# Antibody variants against a bacterial WGR domain-containing protein

Target sequence: MAYLEYRDEQSEKFWQINIEGCSHTVTFGRIGTKGQSKTKTFASAEKCEKDAAKLIQSKKAKGYVAPGETPQTKAPAESLLATTLSAA

Starting Fv, with heavy (HC) and light (LC) chains each numbered sequentially: VH: QVQLVQSGAEVKKPGASVKVSCKASGYTFTDFEMHWVRQAPGQGLEWMGTIDAENGRPNYAQKFQGRVSMTRDTSTSTVYMELSSLRYEDTAVYYCARMRAEYSSRTGYYTYTALAYWGQGTLVTVSS VL: QSVLTQPASVSGSPGQSITISCTGTSSDDDDYSVVSWYQQHPGKAPKLMIYEDSKRPSGVSSRFSGSKSGNTASLTISGLQAEDEADYYCFSYDSKYDYVFGGGTKLTVL

All structures and binding effects here come from computation rather than experiment.

## Variant 1

Q: What does HC E33A + HC S104I do to the starting design, our first reference?

A: It is predicted to destabilize the complex severely. In the reference, HC E33 lies against target T33 and K34 and hydrogen-bonds to the latter's backbone, while HC S104 hydrogen-bonds to target E20. Neither new side chain can make such bonds, but no reliable pose emerges, and the two effects cannot be separated.

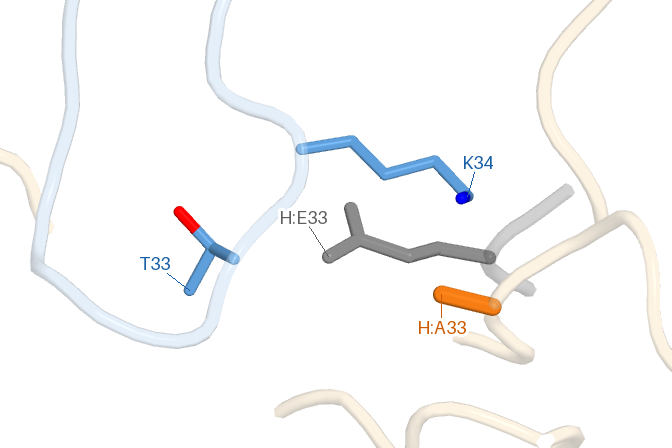
HC E33A beside target T33 and K34, with the old side chain gray, the new one orange and target residues blue. The close-ups each come from a single predicted structure, whose polar contacts are dashed; the description keeps to bonds found in a majority of the models.

## Variant 2

Q: How does HC E33Y + HC Y112T fare?

A: A large loss of affinity is expected. HC Y112, in CDR-H3, normally rests on target K34 and pairs backbone to backbone with target S37. Adding one ring and removing another may disrupt the fit around that lysine, though the variant cannot be placed with confidence.

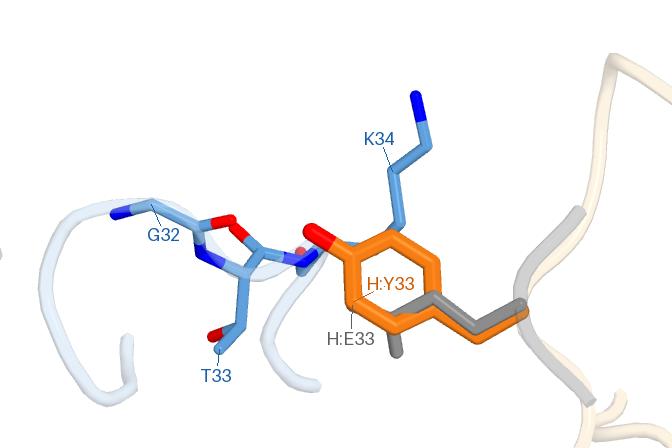
HC E33Y, overlaid on the reference pose, with target G32, T33 and K34.

## Variant 3

Q: What follows from HC E33D?

A: It is expected to reduce affinity. Aspartate keeps this CDR-H1 position's contacts, but HC N59 loses target T33 and LC Y93 loses target G29. The shorter acid may shift the surrounding interface to reach its partners.

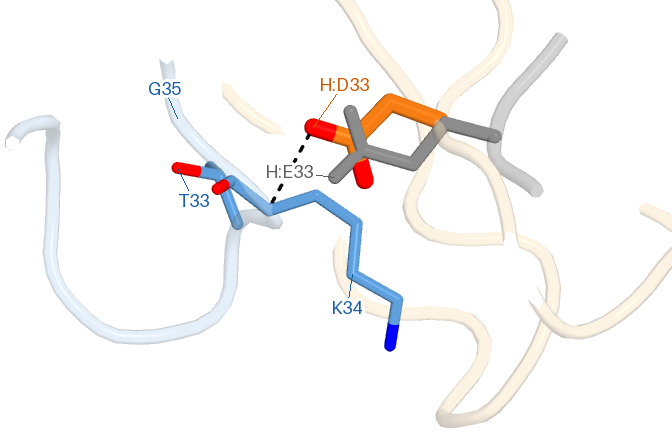
HC E33D with target T33, K34 and G35.

## Variant 4

Q: What is the effect of HC Y112Q + LC S95Q?

A: Strong destabilization is predicted. The ring against target K34 disappears, and LC S95, which only grazes target K13, grows longer. Either could be responsible, and there is no trustworthy pose to consult.

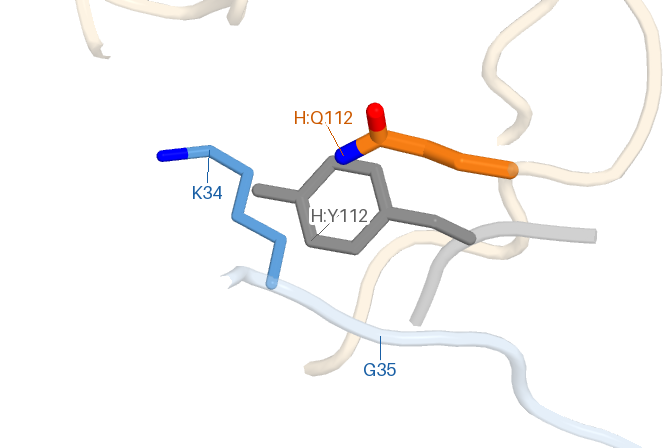
HC Y112Q with target K34 and G35.

## Variant 5

Q: How does HC E54I + HC R57D compare with the reference?

A: The pair is expected to reduce affinity. In CDR-H2, HC E54 brushes target K34 and HC R57 brushes target I31 and G32. Neither replacement holds a lasting contact, but such faint losses explain little.

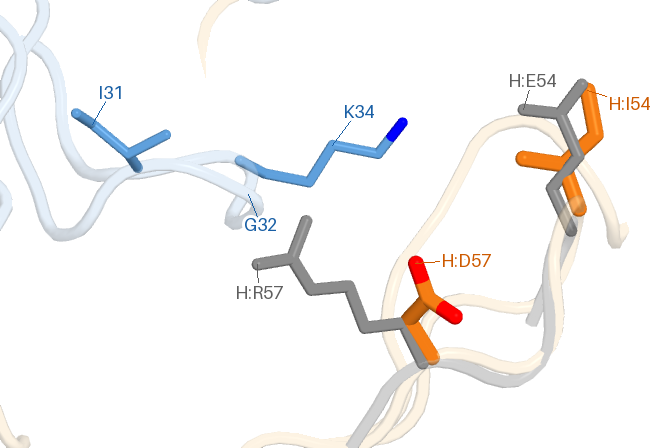
HC E54I + HC R57D with target I31, G32 and K34.

## Variant 6

Q: What happens with HC E33I + HC T111A?

A: The complex is predicted to be less stable. HC I33 still meets target K34 but cannot hydrogen-bond through its side chain, and HC A111 gives up threonine's packing against target T25 and S37. The backbone bond between HC Y112 and target S37 also goes. New salt bridges elsewhere apparently fail to compensate.

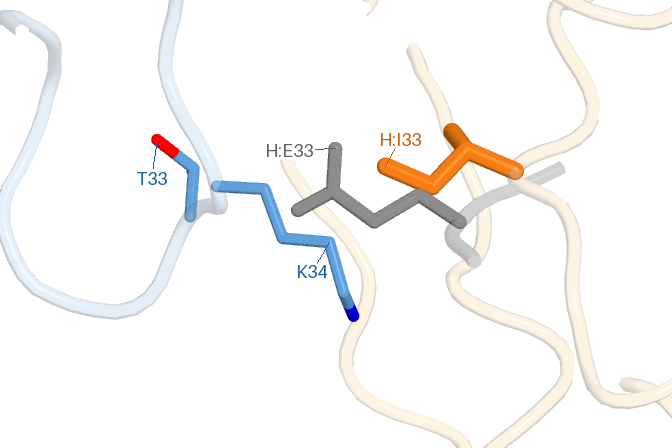
HC E33I with target T33 and K34.

## Variant 7

Q: What does HC T111D do?

A: It is expected to reduce affinity sharply. Threonine sits against target strand residues T25 and S37, where a carboxylate might shed water without gaining a positive partner. This remains an inference, since no dependable pose is found.

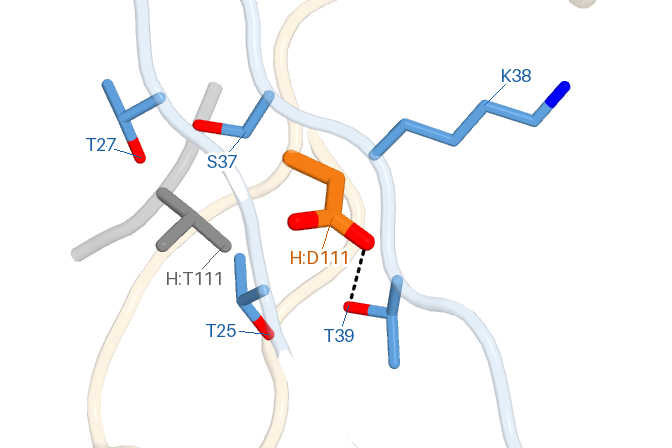
HC T111D with target T25, T27, S37, K38 and T39.

## Variant 8

Q: How does the complex respond to HC Y109I?

A: Predicted affinity is essentially unchanged, so the reference stays. This CDR-H3 tyrosine has no persistent target contact, and isoleucine only skims target N18, so little is lost or gained.

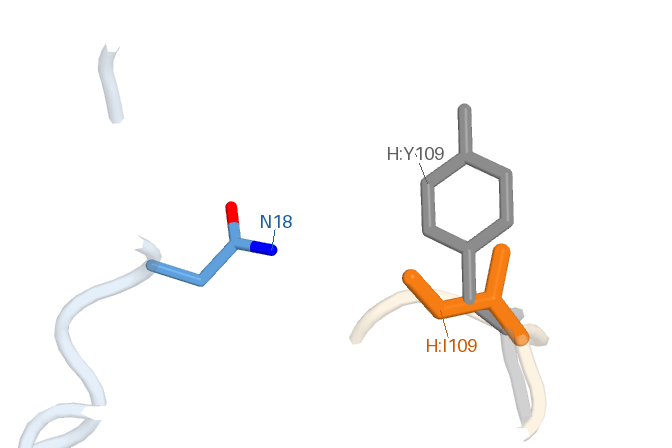
HC Y109I with target N18.

## Variant 9

Q: What comes of LC Y97L?

A: Stability is predicted to stay about level, and the replacement is not kept. Leucine preserves the CDR-L3 packing against target K13, F28 and G29, though not R30. A nonpolar side chain seems able to do most of the ring's work.

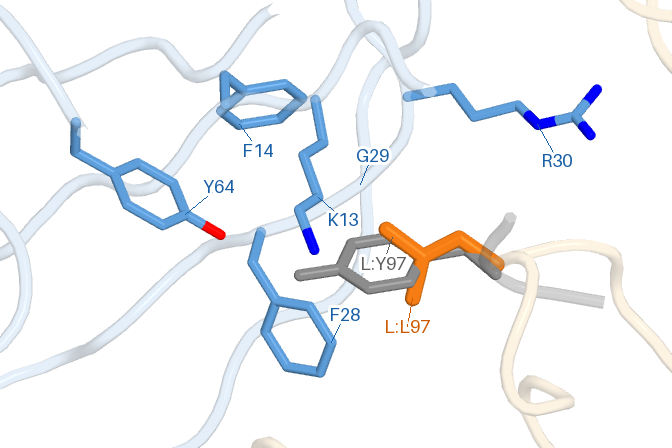
LC Y97L with target K13, F28, G29, R30 and nearby residues.

## Variant 10

Q: How does HC Y112H fare?

A: It is predicted to destabilize the complex. Both the packing with target K34 and the backbone bond to target S37 survive, so the contacts do not explain the result. Perhaps the smaller, more polar ring covers the lysine less well.

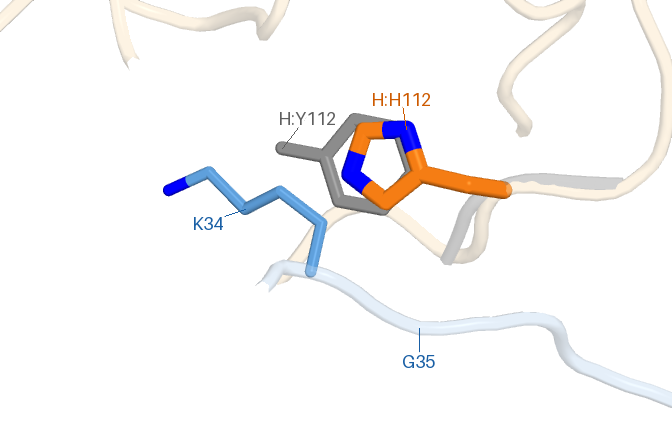
HC Y112H with target K34 and G35.

## Variant 11

Q: What is the effect of LC K96E?

A: Reduced affinity is expected. The CDR-L3 lysine lightly touches target Q10 and R30. Glutamate instead hydrogen-bonds to target S11, while the salt bridge from LC D28 to target K13 disappears. The charge reversal may unsettle neighboring acidic loops more than the new bond repays.

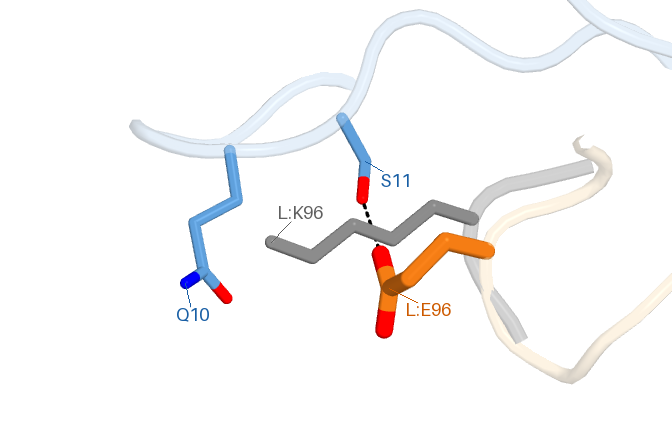
LC K96E with target Q10 and S11.

## Variant 12

Q: What does HC E54D + LC Y93I bring?

A: Together they are predicted to destabilize the complex. The shorter acid loses a marginal contact with target K34. LC I93 still meets target F28 and Q36 but misses G29, suggesting that a flat ring fits better over this glycine. Neither replacement is tested alone.

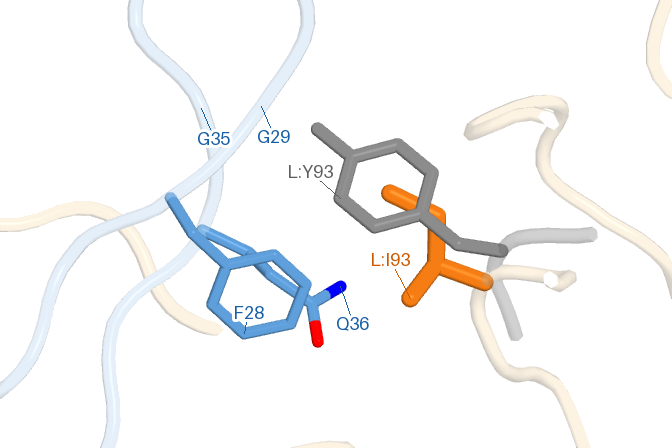
LC Y93I with target F28, G29, G35 and Q36.

## Variant 13

Q: What happens with HC E33P?

A: Affinity is expected to fall steeply. Proline touches target K34 but loses the bond to its backbone and the packing with target T33. Those losses, perhaps compounded by proline's constraint on the binder backbone, are a plausible cause.

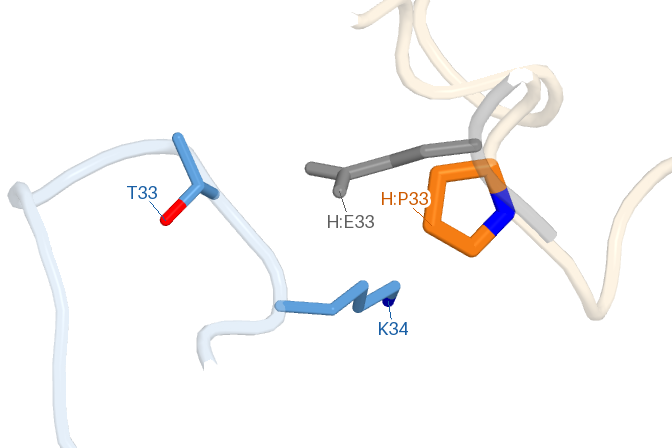
HC E33P with target T33 and K34.

## Variant 14

Q: How does LC V34Y + LC Y97E compare?

A: This variant is predicted to destabilize the complex greatly. LC V34 fits against target F28 and K38, and LC Y97 also covers target F28. Tyrosine may crowd the first site and glutamate may be too polar for the second, but the binding geometry is too uncertain to tell.

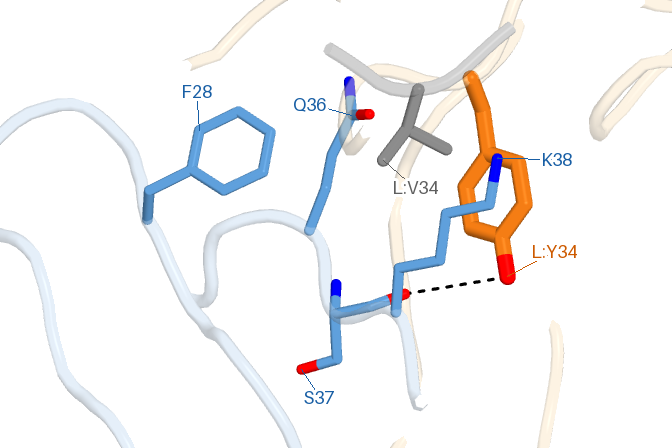
LC V34Y with target F28, Q36, S37 and K38.

## Variant 15

Q: What follows from HC Y109I + HC T111S?

A: The pair is expected to enhance affinity and becomes the reference. HC I109 now packs against target N18, while HC S111 touches target T25 and S37 more lightly than threonine. LC D29 gains a salt bridge to target K62 as LC D28 loses its bridge to target K13. Since HC Y109I alone makes little difference, the gain presumably comes from serine or the combination. The smaller residue may let CDR-H3 settle differently.

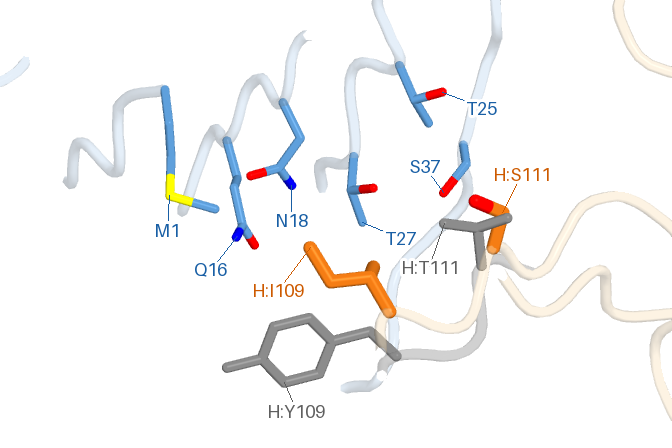
HC Y109I + HC T111S with target N18, T25, S37 and nearby residues.

## Variant 16

Q: What does HC Y112F + LC D53P do to this reference?

A: A much less stable complex is predicted. Phenylalanine retains tyrosine's contacts with target K34 and S37, whereas proline removes the CDR-L2 salt bridge to target K38. That loss is a natural suspect, but variant 10 shows that HC position 112 can matter even when its contacts persist.

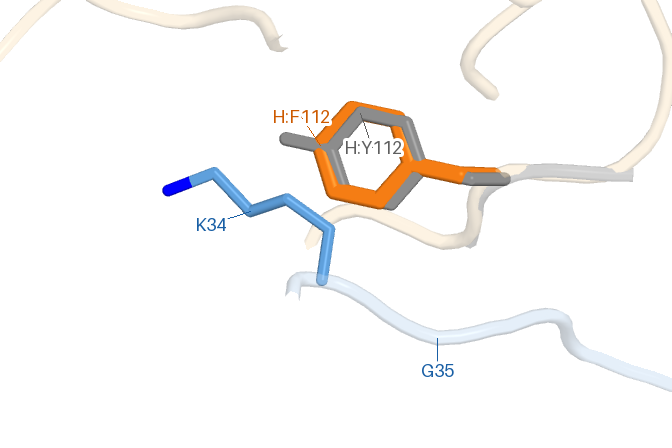
HC Y112F with target K34 and G35.

## Variant 17

Q: How does LC Y32E fare?

A: It is predicted to stabilize the complex and is carried forward. In the reference, this CDR-L1 tyrosine lies against target W15, V26, F28 and K59. Glutamate trades most of that packing for salt bridges with target helix residues K59 and K62 and a hydrogen bond to target Y64. LC D30 also gains a salt bridge and a backbone hydrogen bond with target K38, and HC M99 reaches target Q36. Complementary charge appears to suit this lysine-rich surface better than a ring.

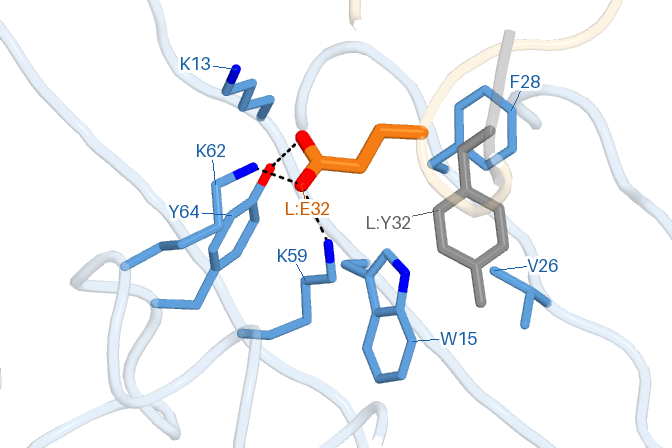
LC Y32E with target W15, V26, F28, K59, K62, Y64 and nearby K13.

## The resulting design

The best design combines HC Y109I + HC T111S + LC Y32E. It is expected to enhance affinity greatly over the start, and its interface is modelled with confidence.

Final sequence: VH: QVQLVQSGAEVKKPGASVKVSCKASGYTFTDFEMHWVRQAPGQGLEWMGTIDAENGRPNYAQKFQGRVSMTRDTSTSTVYMELSSLRYEDTAVYYCARMRAEYSSRTGIYSYTALAYWGQGTLVTVSS VL: QSVLTQPASVSGSPGQSITISCTGTSSDDDDESVVSWYQQHPGKAPKLMIYEDSKRPSGVSSRFSGSKSGNTASLTISGLQAEDEADYYCFSYDSKYDYVFGGGTKLTVL

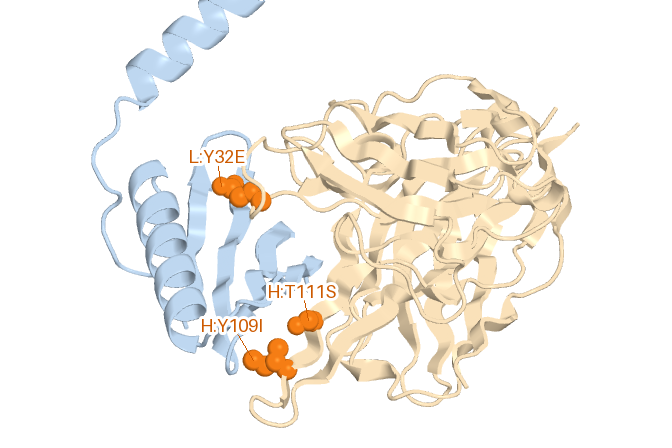
The whole final complex, with the target pale blue, the binder pale orange and side chains that differ from the start as orange spheres.

## What this target wants from a binder

The predictions favor acids facing the target's basic residues. LC D29, D31 and E32 engage the target helix bearing K59 and K62, and LC D30 and D53 pair with target K38. LC D98 meets target R30, and HC D52 meets target K34.

Around target K34, they favor glutamate at HC 33, apparently for its reach and hydrogen bonding, and tyrosine at HC 112. The patch around target F28 takes nonpolar packing from LC V34, Y93 and Y97, with leucine tolerated at the last. In CDR-H3, isoleucine at HC 109 together with a small, neutral serine at HC 111 is preferred.

The predictions disfavor aspartate or proline at HC 33, aspartate at HC 111, histidine at HC 112 and glutamate at LC 96, so added negative charge seems useful only where a positive partner is in reach. Bulk at LC 34 and proline at LC 53 also look risky, though that evidence comes only from paired replacements.